The target is holo-[acyl-carrier-protein] synthase from Gammaproteobacteria: MIGLGTDIIKTSRIEAALSRHGDRFVHRILSAGERVRYRPGDVHFLAKSFAAKEAVAKALGTGFREGIGWRHIIIERDTLGAPVVRLEGAAAKRLIKIGGKRVLLSIADEYDCALAHAAVV

The starting binder is a nanobody, numbered sequentially along its chain: QVQLQESGGGLVQPGGSLRLSCAASGFIFRRYSMSWVRQAPGEGREWVSSITLLLRLKYYADSVKGRFTIARDNVKNTLYLLMDSLKSDDTAVYYCAKPGTSRWYGGDYDYWGQGTQVTVSS

Every structure and binding effect described here is predicted by computation rather than measured.

## Isoleucine at 105

In the binder's CDR3, Y105 only grazes target G81, P83 and I107. What follows from swapping Y to I at position 105?

Predicted binding is about the same, so the starting sequence remains the working design. Isoleucine packs against target F45, I75 and I107, but binder Y32 loses its contact with target H44. The gain and loss may cancel.

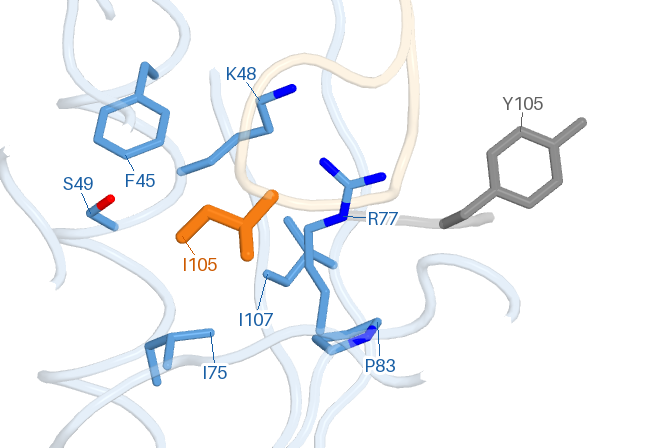
Y to I at position 105 near target F45, I75 and I107, with the old binder overlaid on the new pose (old side chain gray, new orange, target residues blue). Dashes in these pictures mark polar contacts in a single prediction; the description keeps to bonds found in a majority of the models.

## Arginine at 101

Binder T101, also in CDR3, rests against the target's acidic D109. What does T to R at position 101 do?

It leaves predicted binding essentially unchanged, and threonine stays. Arginine hydrogen-bonds to the backbone of target D109 and forms a salt bridge with target E110, perhaps only repaying the cost of immobilizing a long, well-hydrated side chain.

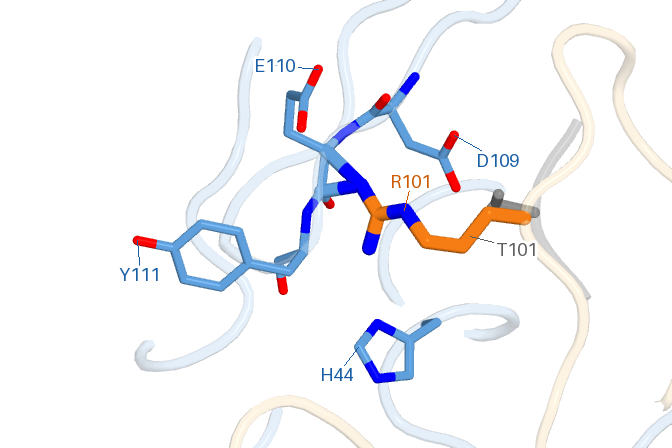
T to R at position 101, beside target D109 and E110.

## Lysine at 33

S33 in the binder's CDR1 lightly brushes the target from G41 to H44. How does S to K at position 33 fare?

This variant is predicted to bind worse and is dropped. Lysine lies against target D42 without forming a salt bridge. Binder S50 loses its hydrogen bond to the target's P40 backbone, while binder Y32 and T52 stop packing against target H44 and E15, respectively. The longer side chain probably displaces its neighbors.

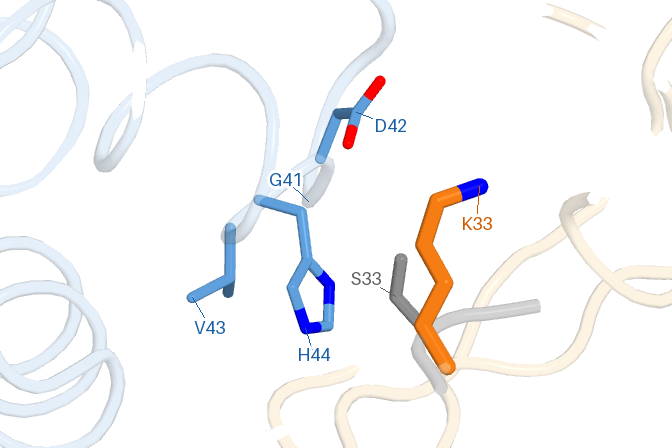
S to K at position 33, with target G41 through H44.

## Phenylalanine at 53

In CDR2, binder L53 leans on target V43. Does a larger hydrophobic group matter, as in L to F at position 53?

Predicted binding hardly moves, and the swap is set aside. The ring reaches target V43 and H44, but binder Y32 no longer packs against target H44, nor binder T52 against target E15. The extra bulk seems merely to redistribute contacts.

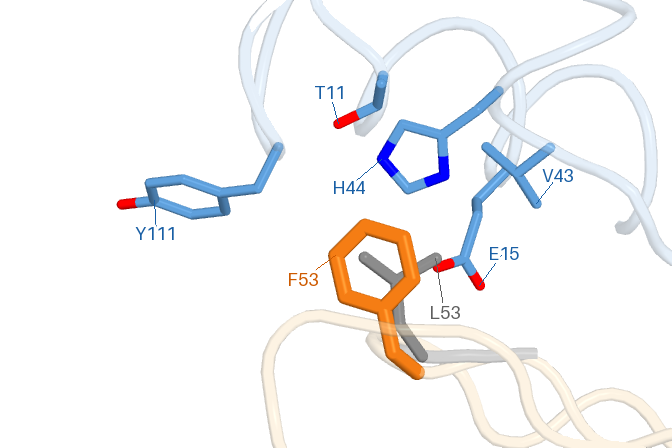
L to F at position 53, near target E15, V43 and H44.

## Threonine at 56

The binder's R56, in CDR2, has only marginal contact with target E15. What happens when R to T at position 56 removes its charge?

The variant is predicted to bind about as well and is not adopted. Threonine is just as peripheral to target E15, suggesting that the charge contributes little here.

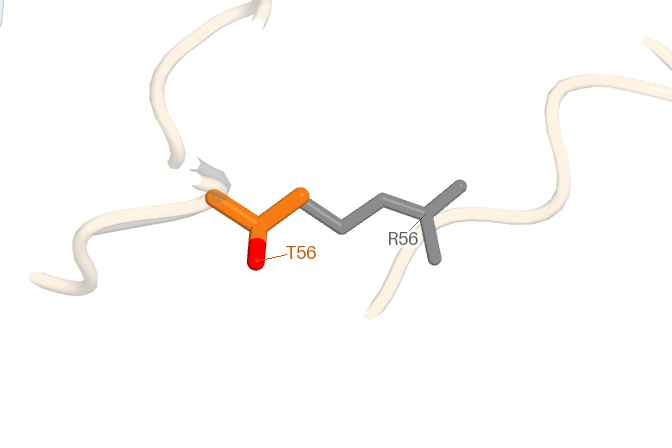
R to T at position 56, with no target residue close enough to show.

## Glycine at 102

Binder S102 in CDR3 skims target I107, A108 and D109. Does losing the side chain, through S to G at position 102, make a difference?

There is no clear change in predicted binding, so serine remains. Glycine keeps a faint contact with target D109, and binder Y32 comes away from target H44. The serine hydroxyl appears dispensable.

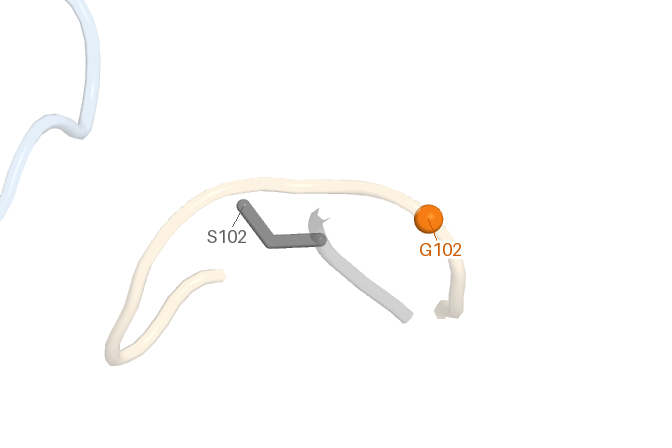
S to G at position 102, with no target residue within drawing range.

## Serine at 105

The working design still has Y105 at the fringe of target G81, P83 and I107. What if the ring gives way to a small polar group, with Y to S at position 105?

Predicted binding holds level, and tyrosine is retained. Serine only brushes target R77 and G81. Taken with the isoleucine variant, this suggests that the interface depends little on this ring.

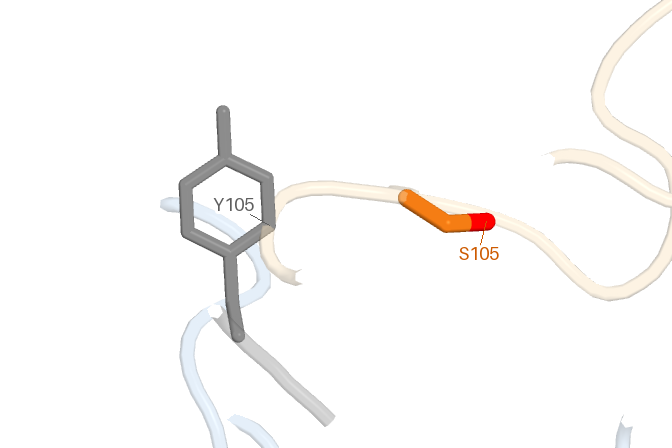
Y to S at position 105, with the old binder overlaid on the new pose and no target residue near enough to draw.

## Alanine at 55

Binder L55 in CDR2 packs against target E15 and hydrogen-bonds to it through the binder backbone. What would you expect from L to A at position 55?

Predicted binding is far weaker, and leucine stays. Alanine has no stable contact with the target. Packing also disappears between binder T52 and target V43, and between binder L54 and target S12. Alanine could make the same backbone bond, so the leucine side chain probably helps hold the loop where that bond can form.

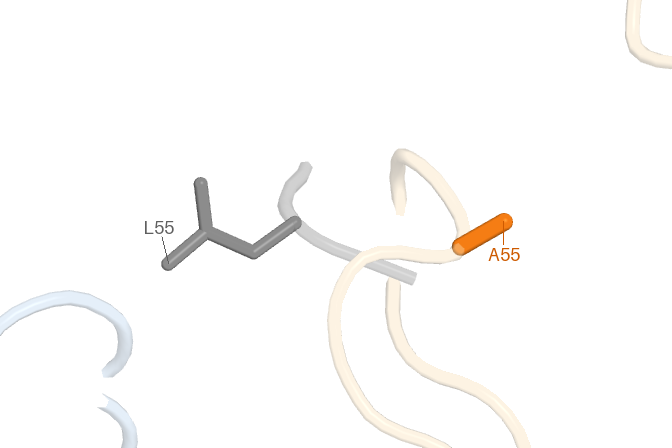
L to A at position 55, with the old binder superimposed on the new pose and no target residue in drawing range.

## Proline at 53

Binder L53 still sits against target V43. How does CDR2 respond to L to P at position 53, which restricts its backbone?

The variant is predicted to bind better and becomes the working design. Proline makes only glancing contact with target E15 and V43, so contacts do not explain the gain. It may stiffen the loop in a shape that suits the target.

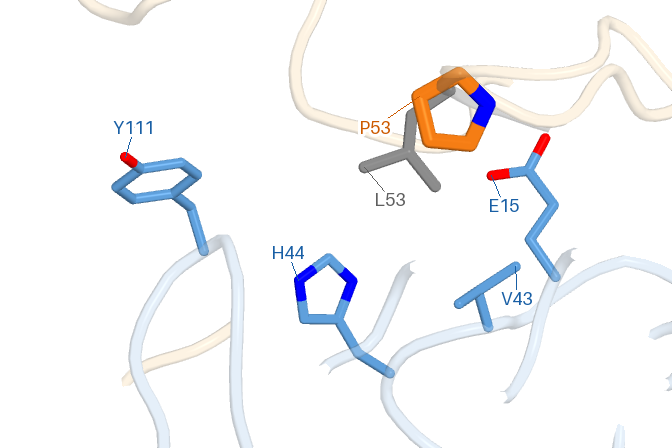
L to P at position 53, near target E15 and V43.

## Arginine at 99

Binder P99, early in CDR3, scarcely reaches target D42. What comes of P to R at position 99?

Predicted binding is stronger, and R99 joins P53 in the working design. Arginine forms a salt bridge with target D42, though it also approaches the target's positively charged R39. The attraction presumably outweighs the repulsion.

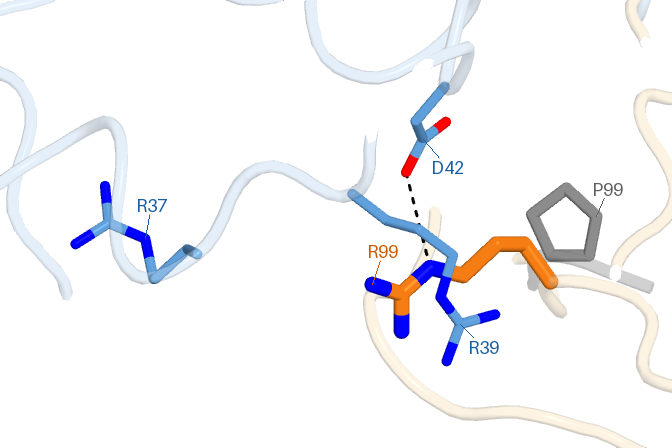
P to R at position 99, with target R37, R39 and D42.

## Tryptophan at 105

Binder Y105 now lies against target G81, A82 and P83. Does a broader ring, from Y to W at position 105, change things?

Predicted binding is much the same, and the swap is not kept. Tryptophan covers the same residues and adds a backbone hydrogen bond to target R77. That may be offset elsewhere: binder D108 comes near the similarly charged target D42, and binder P53 loses the packing it now has against target E15.

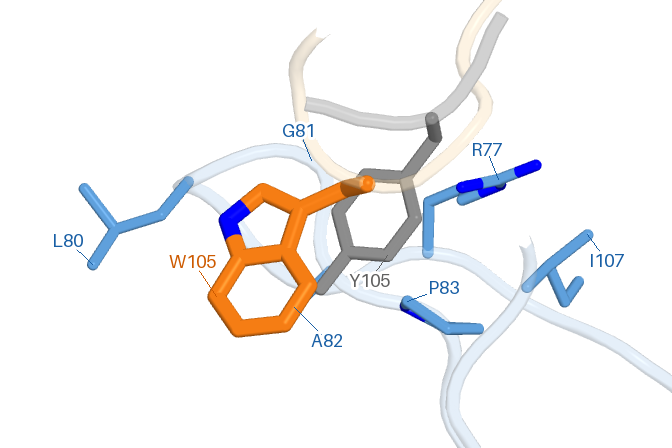
Y to W at position 105, beside target R77, G81, A82 and P83.

## Aspartate at 107

Binder G107 in CDR3 is just within reach of target K48. What does a negative charge bring, with G to D at position 107?

It makes little difference to predicted binding, so glycine stays. Aspartate only skirts target R37 and R77 and forms no salt bridge, which may be why nearby positive charges offer no benefit.

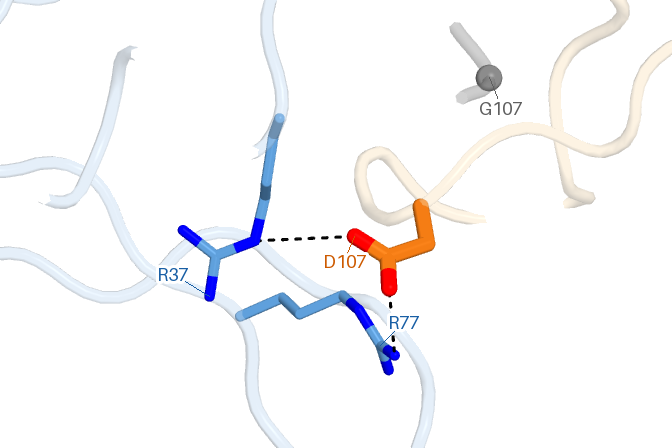
G to D at position 107 near target R37 and R77, with the old binder overlaid on the new pose.

## Valine at 97

At the base of CDR3, binder A97 has slight contact with target R39. How does A to V at position 97 turn out?

The two are predicted to bind about equally well, and alanine remains. Valine engages target R39 no more firmly, so its added bulk apparently goes unused.

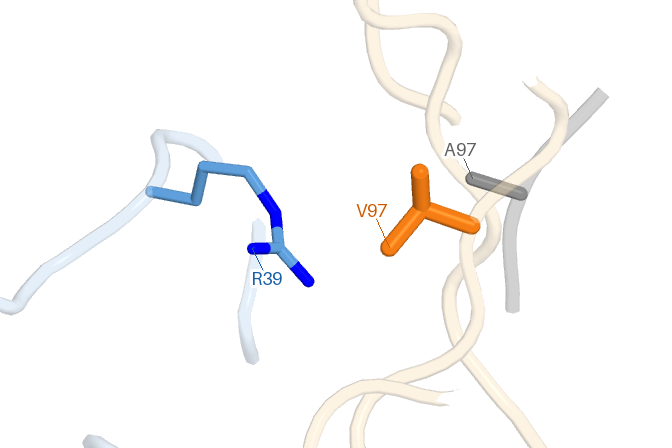
A to V at position 97, with target R39.

## Serine at 31

In CDR1, binder R31 rests on target Y111. What is the effect of shortening it, with R to S at position 31?

This swap gives stronger predicted binding and is carried forward. Serine still meets target Y111, binder I28 now packs there too, and binder T101 gains hydrogen bonds to target K48 and D109. Removing the long, charged side chain may let both CDR1 and CDR3 settle more closely.

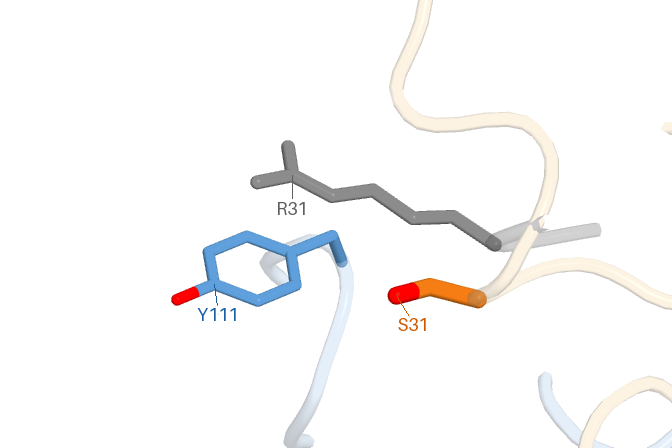
R to S at position 31, beside target Y111.

## Serine at 101

Binder T101 now hydrogen-bonds to target K48 and D109. What happens with T to S at position 101, which keeps the hydroxyl but removes a methyl group?

Predicted binding is roughly unchanged, and the working design keeps threonine. Serine loses those bonds and only grazes target D109. The contacts do not explain why this costs so little.

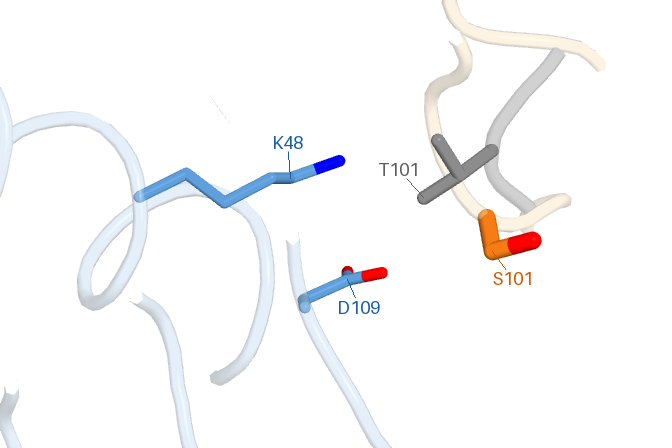
T to S at position 101, with target K48 and D109.

## Isoleucine at 106

The backbone of binder G106, in CDR3, hydrogen-bonds to target R77. Where does G to I at position 106 lead?

The variant is predicted to bind similarly and is left behind. Isoleucine nestles against target F45, I75 and I107, but the backbone bond goes. Binder T101 trades its hydrogen bonds for packing against target D109, and binder D108 switches its salt bridge from target K48 to R77. Hydrophobic gains plausibly balance polar losses.

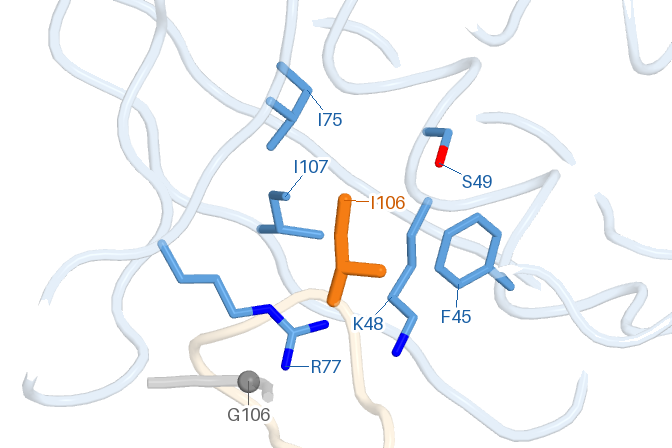
G to I at position 106 near target F45, I75 and I107, with the old binder superimposed on the new pose.

## Valine at 32

Binder Y32 in CDR1 packs against target H44 and Y111. What results from Y to V at position 32?

Predicted binding is weaker, so tyrosine stays. Valine hardly reaches target H44, and binder T101 loses its hydrogen bonds to target K48 and D109. Binder Y105 gains contact with target I75 but leaves target L80. The ring at position 32 likely spans a gap that valine cannot fill.

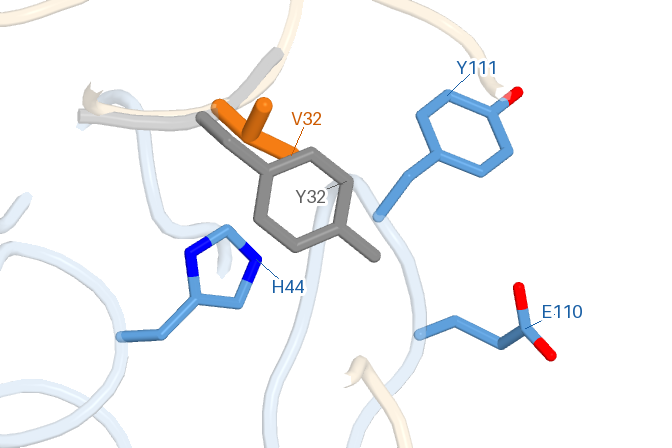
Y to V at position 32, near target H44 and Y111.

## What this target wants

The best design overall carries L to P at position 53, P to R at position 99 and R to S at position 31. It is predicted to bind far better than the start, with a confidently modelled interface.

Its sequence is: QVQLQESGGGLVQPGGSLRLSCAASGFIFRSYSMSWVRQAPGEGREWVSSITPLLRLKYYADSVKGRFTIARDNVKNTLYLLMDSLKSDDTAVYYCAKRGTSRWYGGDYDYWGQGTQVTVSS

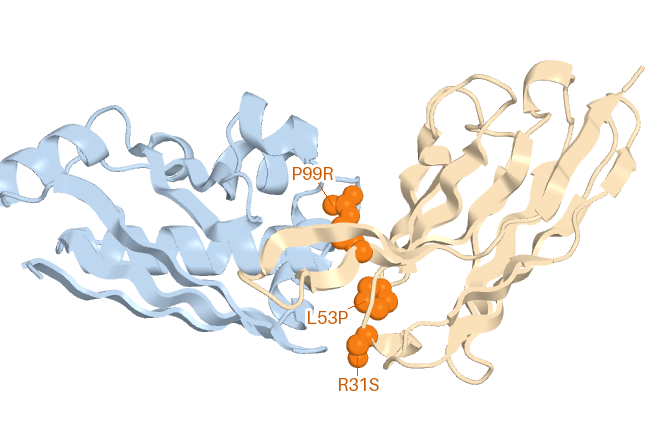
The final complex, with the target pale blue, the binder pale orange and side chains that differ from the start as orange spheres.

The predictions favor a CDR2 fitted around target E15, which takes hydrogen bonds from binder T52 and the backbones of L54 and L55. Leucine is preferred to alanine at 55, and proline does best of the residues tried at 53. Nearby, binder S33, W47, S50 and Y59 hold the target loop around P40 and G41.

In CDR1, they favor a small residue at 31 and an aromatic ring at 32, against the target's H44 and Y111 surface. In CDR3, they favor arginine at 99 to pair with target D42. Binder D108 and D110 also form modelled salt bridges with target K48 and R39, though no variant tests those positions.

The predictions argue against trimming binder L55 or Y32, or crowding position 33 with lysine. The swaps tried at binder positions 101, 102 and 105 to 107 are tolerated but bring no clear predicted gain, even when they add contacts, so each new contact needs weighing against what the rest of the interface gives up.